The starting design is a 77-residue minibinder whose three helices rest against strands and a neighbouring helical stretch of its target, the mitochondrial single-stranded DNA-binding protein from Neoptera.

Target sequence: MFSRQITRIFNHSIALKRPYCSDPGRIEKTVNSVTLLGRVGADPQKRGNEAHPVVTFSLATHSNYRYDSGDWMQKTDWHRVVIFKPALRDAVMNYLRKGQRAMISGKITYGEITDQEGKQRPTTSIIADDVIFLQNQSQ

Starting binder: DRQRRILLLYLESPSHDEIQRFAADQTRIARPLKKHGYLSRRMRRAYRYIAEYFREYARRTGSEEIRRLYEAFRRVL

A model of the two together, with the target as the first chain:
């Protein structure tokens, strides 16, 4: 499997780059908010290095779409979830397992990873600020 | 509240036995998180919404087992 440095998304994207020095209101306000309720695809993994540790896992969500013909299509989307917060990384590694339901809240980010062949490929990740641990449900 | 609405989707269940399992499972999840200091403010809020669902379910159905499980769960939060 590819070994990826998800922390390279955007040059230390979590750390504050500097305190505001003169005008804290100058930066335009935006909203980047994602909430997903889904099922964990595989046990979470530690990635990165000692200076920039992260935990990652995949989360599946399902949707149904009906074509004008009346046919149904079920689509499963796999979301790459990335955890930077230290306490949340530990909680996820200790308690989240393949097959569990979970709700995450965070933001969507875009970056690049280097694949096994050395090529850079675009990635989309959800940086989660919160994970709500839920149990599997019988169908 | 969006969080609450989404958590209700997780809790939708066709049977009483499934609700009992959900109620018991939430205590099993939350207790170690609290014991080890991982129970964040947002996690607690989410679990309180889940607990309120079980309280209302027990009140509506008269289930003493769900009420007992709710009481145990609430004490963790």
């Amino acid at each position: 499997m590819f070994s990826r440095q998800i922390t390279r998304i955007f040059n230390h994207s979590i750390a504050l780059k500097r305190p505001y020095c003169s005008d804290p209101g100058r930066i335009e306000k935006t909203v980047n908010s994602v909430t997903l309720l889904g099922r964990v695809g595989a046990d979470p993994q530690k990635r990165g290095n000692e200076a920039h540790p992260v935990v990652t896992f995949s989360l599946a969500t399902h949707s149904n779409y009906r074509y004008d013909s009346g046919d149904w299509m079920q689509k499963t989307d796999w979301h790459r979830v990335v955890i930077f917060k230290p306490a949340l990384r530990d909680a996820v590694m200790n308690y989240l397992r393949k097959g569990q339901r979970a709700m995450i809240s965070g933001k969507i980010t875009y970056g690049e990873i280097t694949d096994q062949e050395g090529k850079q490929r675009p990635t989309t990740s959800i940086i989660a600020d919160d994970v709500i641990f839920l149990q599997n449900q019988s169908q | 509240d969006r969080q609450r609405r989404i958590l209700l989707l997780y809790l939708e269940s066709p049977s009483h036995d499934e609700i009992q399992r959900f109620a018991a499972d939430q205590t099993r999840i939350a207790r170690p998180l609290k014991k080890h200091g991982y129970l964040s403010r947002r996690m607690r809020r989410a679990y309180r919404y889940i607990a309120e669902y079980f309280r209302e379910y027990a009140r509506r159905t008269g289930s003493e087992e769900i009420r007992r499980l709710y009481e145990a769960f609430r004490r963790v939060l």

Binder helix 1 covers the target's strand surface around L37 and M103, helix 2 reaches from target Q135 across F133 to Y95, and helix 3 lies along target D130, I132 and F133. Every structure and every effect on binding here is a computational prediction, not a measurement.

Problem: What does the replacement F22V, in binder helix 2, do to the starting design?

Solution: It is predicted to improve binding and is carried forward. Neither phenylalanine nor the smaller valine makes steady contact with the target, so the contacts do not explain the gain.

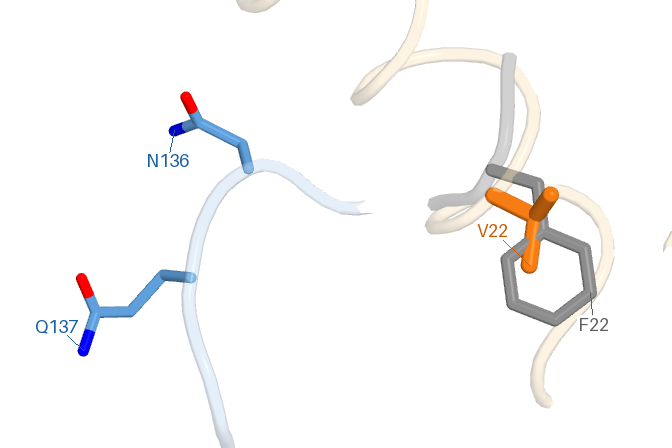
F22V is shown near target N136 and Q137, with the old side chain gray, the new one orange and target residues blue. The close-ups each come from a single predicted structure, whose polar contacts are dashed; some don't hold up in repeat predictions, and the text doesn't count them.

Problem: How does Q26V, a turn further along helix 2, compare with the best design so far?

Solution: It ranks lower, so Q26 stays. Glutamine hydrogen-bonds to the backbone of target L134, whereas valine only rests against that residue, and binder I29 loses its own L134 contact. An exposed strand backbone probably favors a polar partner.

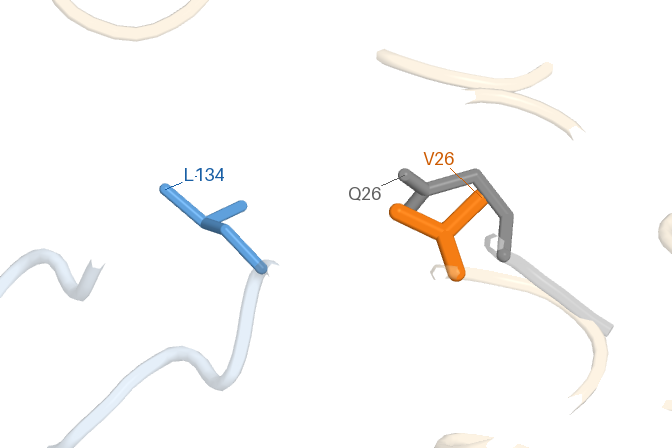
Q26V is shown beside target L134.

Problem: What happens with I29W in helix 2, Y38S in the following loop and I50M in helix 3?

Solution: The variant ranks far lower and cannot be placed reliably on the target. Beforehand, I29 lies against target F133 through N136, Y38 covers target D90, A91 and Y95, and I50 grazes target L134. Crowding by tryptophan or loss of the tyrosine ring could be responsible.

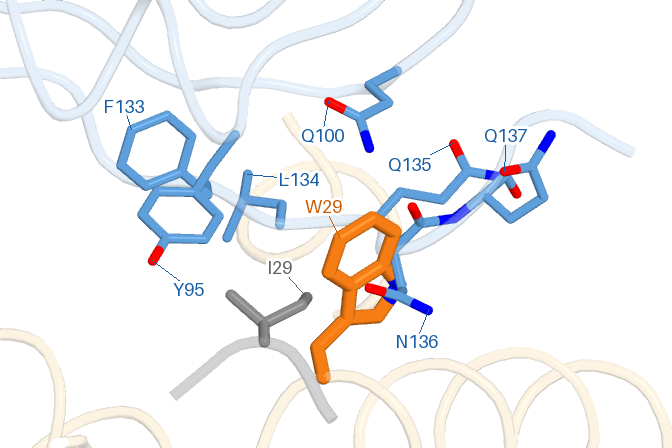
I29W is laid onto the earlier pose among target Y95, Q100 and F133 through Q137.

Problem: How does the binder fare with Q3N in helix 1 and D25H and R28L in helix 2?

Solution: The set is predicted to be very harmful, and no dependable pose emerges. The original Q3 touches target M103, while D25 and, faintly, R28 meet target N136. Shortening one side chain and removing two charges may matter, but these modest contacts do not explain so large a drop.

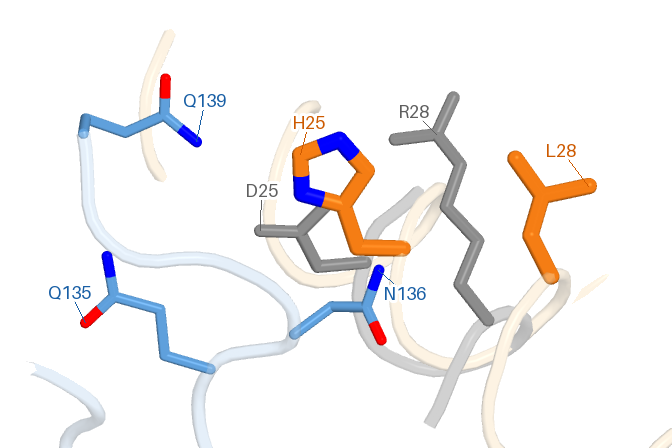
D25H and R28L are laid onto the earlier pose near target Q135, N136 and Q139.

Problem: What follows from I19L and P32G in helix 2, together with R42T in helix 3?

Solution: Predicted affinity rises, and all three join F22V in the best design so far. Where proline leans on target Y95, glycine hydrogen-bonds to it through the backbone. Threonine trades arginine's salt bridge with target D130 for a hydrogen bond, and position 19 has no lasting contact either way. Binder Y10 moves its hydrogen bond from the backbone of target L134 to that of Q135, which V22 and D25 now touch; Y10 also leaves target L37, and Q26 loses its L134 bond. Removing proline, which lacks a backbone NH and strains helices, may let helix 2 settle, though the trial isolates no replacement.

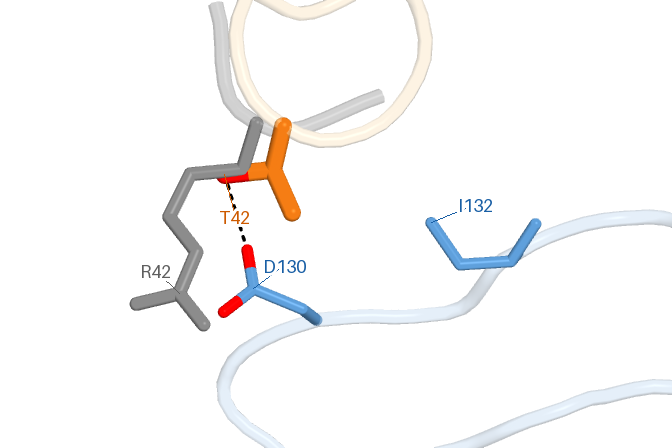
R42T is shown with target D130 and I132.

Problem: What is the effect of Y10W in helix 1?

Solution: It is predicted to impair binding. Tryptophan keeps tyrosine's contacts with target R101, L134 and the Q135 backbone, reaches target L37 and hydrogen-bonds to Q137. These richer contacts leave the decline unexplained, and Y10 is retained.

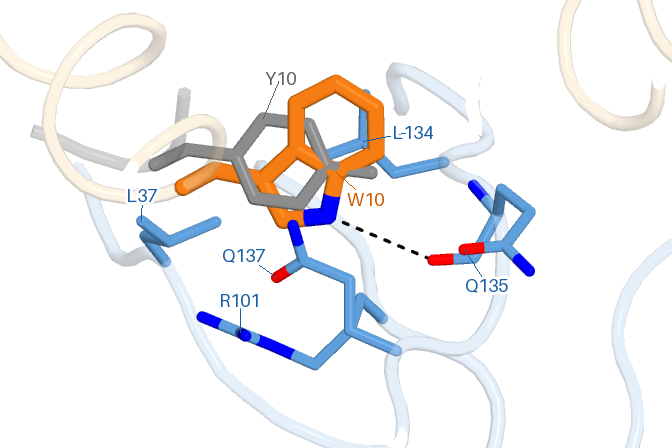
Y10W is shown among target L37, R101, L134, Q135 and Q137.

Problem: How do I6V, I29F and M43K, one in each helix, perform together?

Solution: They rank lower and are dropped. The shorter V6 loses target T35, while F29 spreads beyond target F133 to Y95, Q100 and Q135. K43 stays against target I132 and F133, bonds to the V131 backbone and forms a salt bridge with D130, which loses its hydrogen bond to binder T42. Lysine's charge may sit poorly on this hydrophobic patch, but any of the three could contribute.

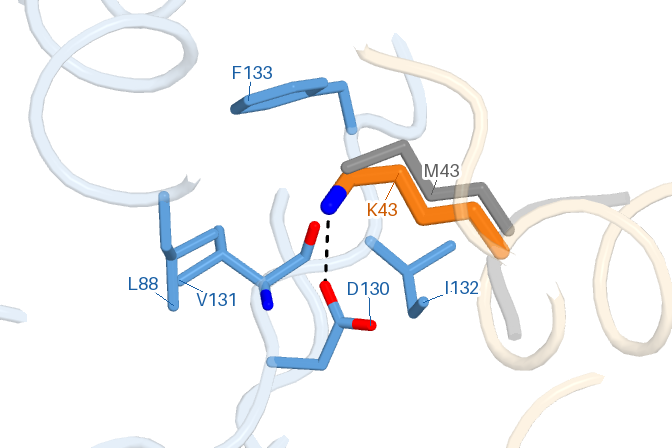
M43K is shown with target L88 and D130 through F133.

Problem: What if Y10W accompanies I29F and M43K?

Solution: Predicted affinity falls steeply against the best design so far. W10 still meets target R101 and L134 but lacks tyrosine's bond to the Q135 backbone. F29 adds target Y95 and Q135, and K43 again pairs with target D130 as the T42 bond disappears. Several costs may be adding up.

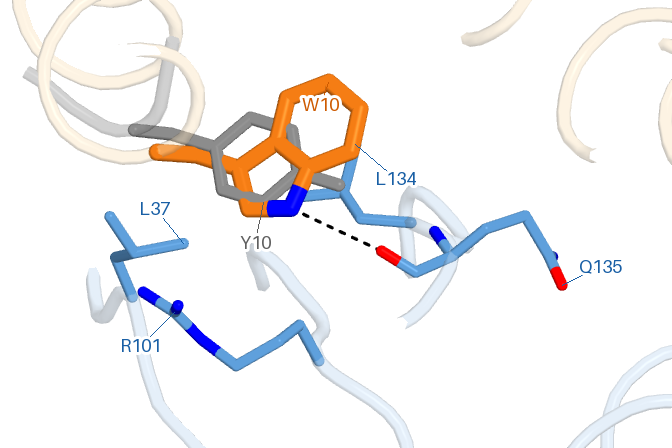
Y10W is shown with target L37, R101, L134 and Q135.

Problem: Where does a design with G32Y in helix 2 and M43L and Y47V in helix 3 rank?

Solution: Far lower, with the binder in a shifted pose. Y32 exchanges glycine's backbone bond to target Y95 for packing against A91, N94 and Y95 and a bond to N94. L43 loses target F133, and V47 gives up both the I132 contact and the F133 backbone bond. A loosened helix 3 is a plausible cause.

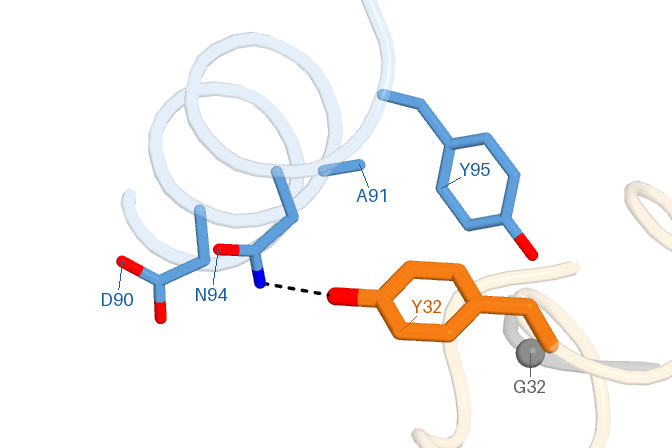
G32Y is shown near target D90, A91, N94 and Y95, with the old binder laid onto the new pose.

Problem: What do E18T and V22S in helix 2 do alongside M43L in helix 3?

Solution: The combination is predicted to be deleterious. Position 18 remains peripheral, S22 adds a hydrogen bond to target Q135, and leucine, like methionine, meets target I132 and F133. The contacts offer no clear cause, although branched leucine may fit less closely than flexible methionine.

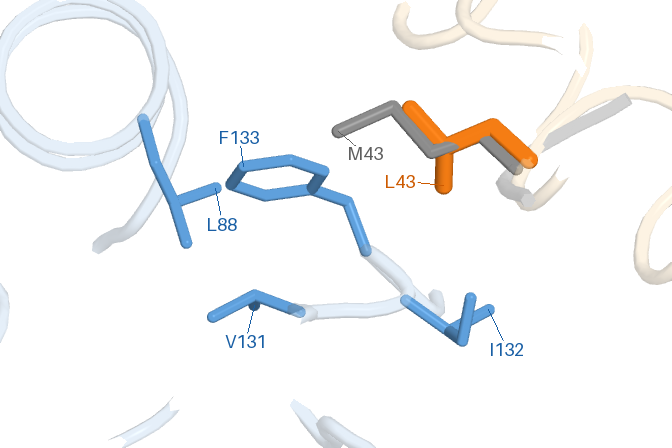
M43L is shown with target L88, V131, I132 and F133.

Problem: How does the binder respond to G32Y, Y38H and Y47W, spanning helix 2, the loop and helix 3?

Solution: It ranks much lower, and its position on the target becomes uncertain. The original residues hydrogen-bond to target Y95, N94 and the F133 backbone, respectively. Changing their shapes together may disrupt the fit on both helix and strand.

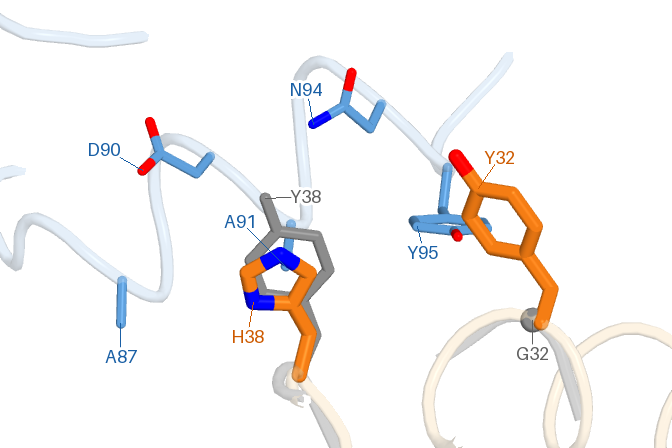
Y38H and G32Y are laid onto the earlier pose beside target A87, D90, A91, N94 and Y95.

Problem: What does L33Y in helix 2 do by itself?

Solution: It is predicted to impair binding severely. Tyrosine keeps leucine's contacts with target Y95 and F133 and adds A91, but binder D25 leaves target Q135 and T42 loses its bond to target D130. A larger, more polar side chain between the two target rings probably disturbs how the binder sits.

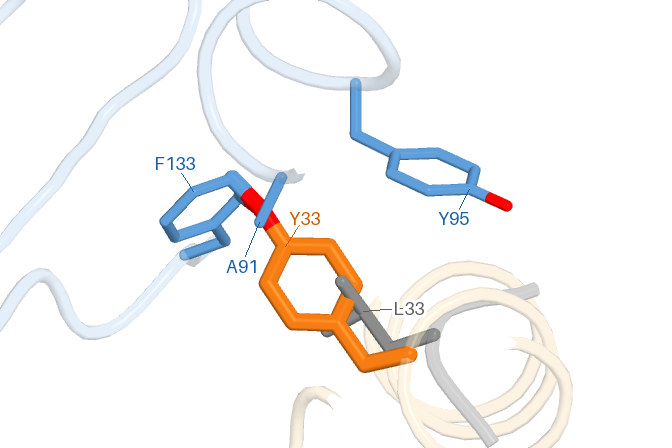
L33Y is shown with target A91, Y95 and F133.

Problem: And I29F alone, one turn earlier in that helix?

Solution: This trial ranks below the best design so far. Isoleucine rests on target F133, whereas phenylalanine meets Y95 instead, and binder Y38 loses its bond to target N94. Since every aromatic tried here belongs to a lower-ranked design, the site seems to suit a compact aliphatic residue.

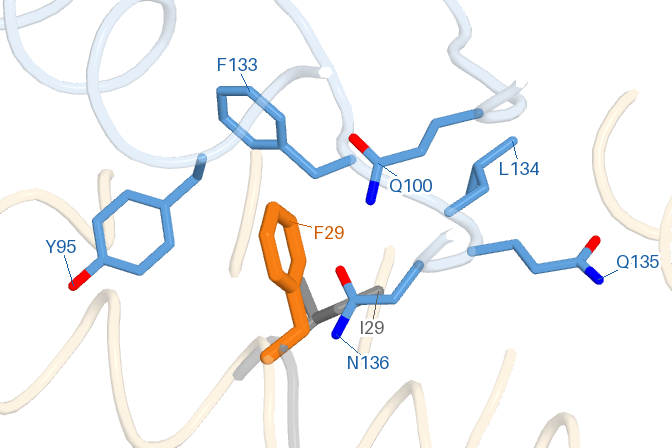
I29F is shown among target Y95, Q100 and F133 through N136.

Problem: What comes of V22Y, D25Y and H36V, all in helix 2?

Solution: Predicted affinity falls sharply. Both tyrosines maintain contact with target Q135, and Y25 also reaches L134 and bonds to Q100. Valine, however, loses histidine's packing and hydrogen bond with target Y95, while binder Y38 slips off N94 and Y95. Losses on the target helix may outweigh gains on the strands.

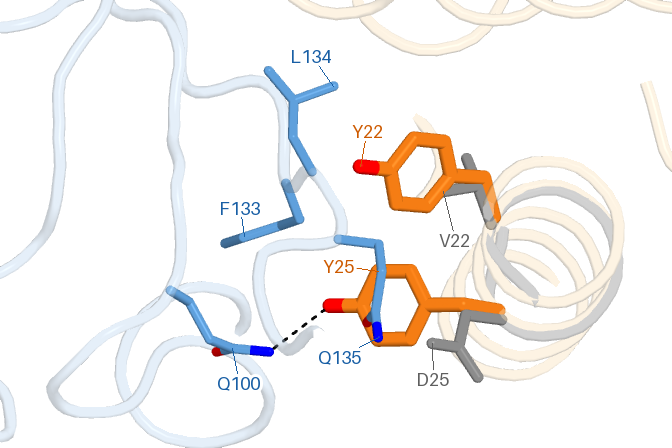
D25Y and V22Y are shown with target Q100, F133, L134 and Q135, with the old binder laid onto the new pose.

Problem: How does H36R in helix 2 combine with A46L and Y47F in helix 3?

Solution: Together they are predicted to be strongly deleterious. R36 only brushes target N94 and Y95. L46 adds target M103, but F47 lacks the hydroxyl that bonds to the F133 backbone and scarcely reaches the strand. Binder Y38 and T42 also lose hydrogen bonds, so the cost is probably shared.

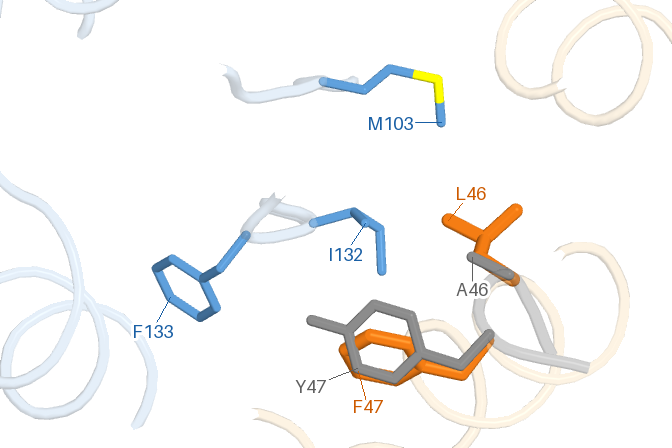
A46L and Y47F are shown with target M103, I132 and F133.

Problem: What does M43K in helix 3 do on its own?

Solution: It is predicted to be harmful. Lysine keeps the contacts with target I132 and F133 and adds a D130 salt bridge and a V131 backbone bond, while binder T42 loses its bond to D130. The new pairings may not repay the cost of drawing a charge out of water.

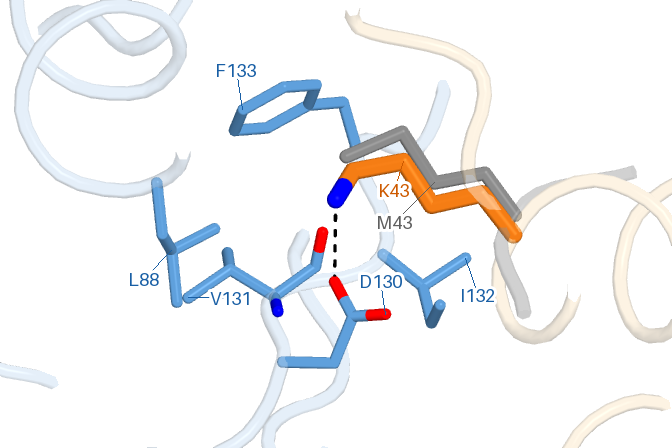
M43K is shown beside target L88, D130, V131, I132 and F133.

Problem: What if M43K comes with R2M in helix 1 and Y38L in the loop?

Solution: The design ranks lower than the best so far. Position 2 still only skims target T35, and K43 again pairs with target D130. L38 touches target A87 and A91 but forfeits tyrosine's contacts with D90, N94 and Y95. Because M43K alone also ranks lower, the share due to Y38L is unclear.

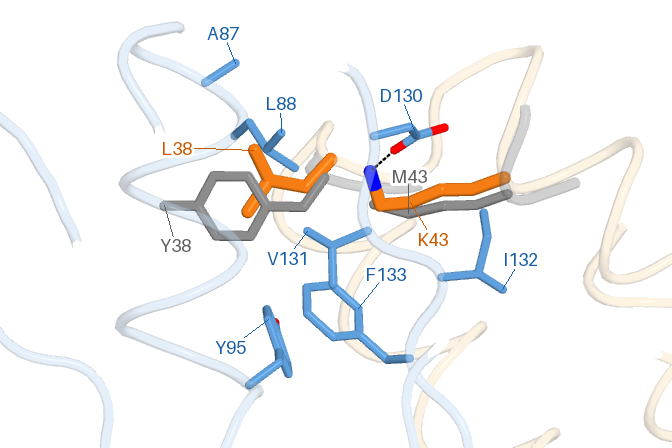
M43K and Y38L are shown with target A87, L88, Y95 and D130 through F133.

Problem: How do I6L in helix 1, L33F in helix 2 and Y38R in the loop fare?

Solution: They are predicted to impair binding greatly. L6 loses target L37, and R38 hardly reaches the target helix. F33 still meets target Y95 and F133, but binder G32 loses its bond to Y95. Extra bulk at position 33 and the missing ring at 38 are both plausible causes.

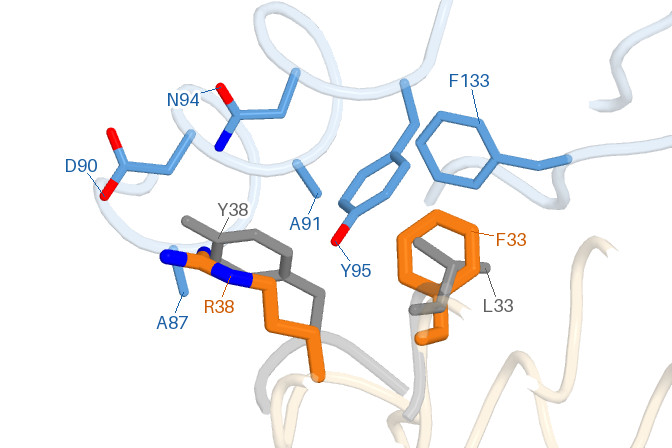
Y38R and L33F are shown among target A87, D90, A91, N94, Y95 and F133.

Problem: What results from L33T in helix 2 with M43V and Y47G in helix 3?

Solution: The variant ranks far lower, with no trustworthy placement. L33, M43 and Y47 together cover target Y95, I132 and F133, and shrinking them all probably removes much of the interface's hydrophobic centre.

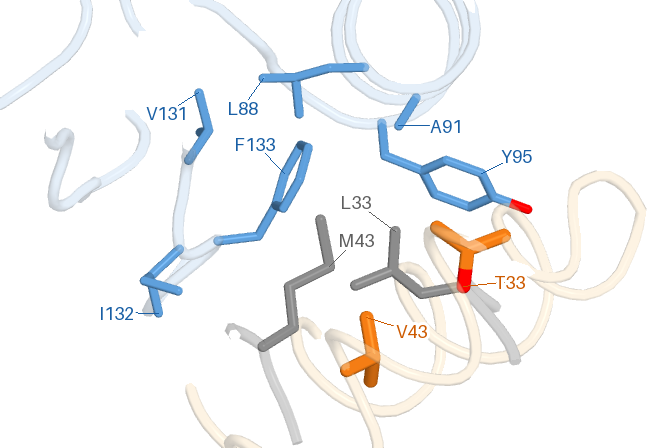
M43V and L33T are laid onto the earlier pose near target L88, A91, Y95 and V131 through F133.

The best design overall comes from the fifth trial. It carries I19L, F22V, P32G and R42T, ranks far higher than the start and has a confidently predicted interface.

Final binder: DRQRRILLLYLESPSHDELQRVAADQTRIARGLKKHGYLSRTMRRAYRYIAEYFREYARRTGSEEIRRLYEAFRRVL

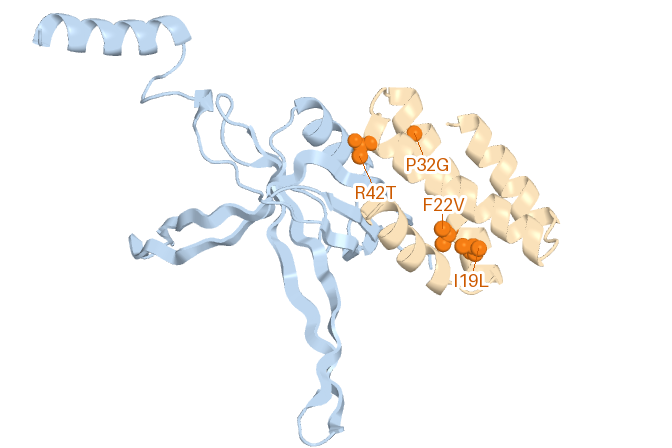
The final complex is shown with the target pale blue, the binder pale orange and side chains that differ from the start as orange spheres.

The predictions favor a binder that covers the target's D130 to Q135 strand and its helix around Y95 together. At the centre, they prefer aliphatic I29 and L33 and uncharged, flexible M43 against target F133, with I6 and L7 covering target M103 nearby. Around these, they favor side chains that both pack and hydrogen-bond: Y10, Q26 and Y47 to the target's strand backbone, H36 to target Y95 and Y38 to target N94. Valine is preferred to phenylalanine at binder position 22, while G32 beside target Y95 and T42 beside target D130 are supported as a set with L19. The predictions argue against aromatic bulk at binder positions 29 and 33, tryptophan at 10, lysine at 43 and, mostly from combined replacements, removing the hydrogen-bonding groups at 26, 36, 38 and 47. An added contact or salt bridge is not enough by itself to raise predicted affinity.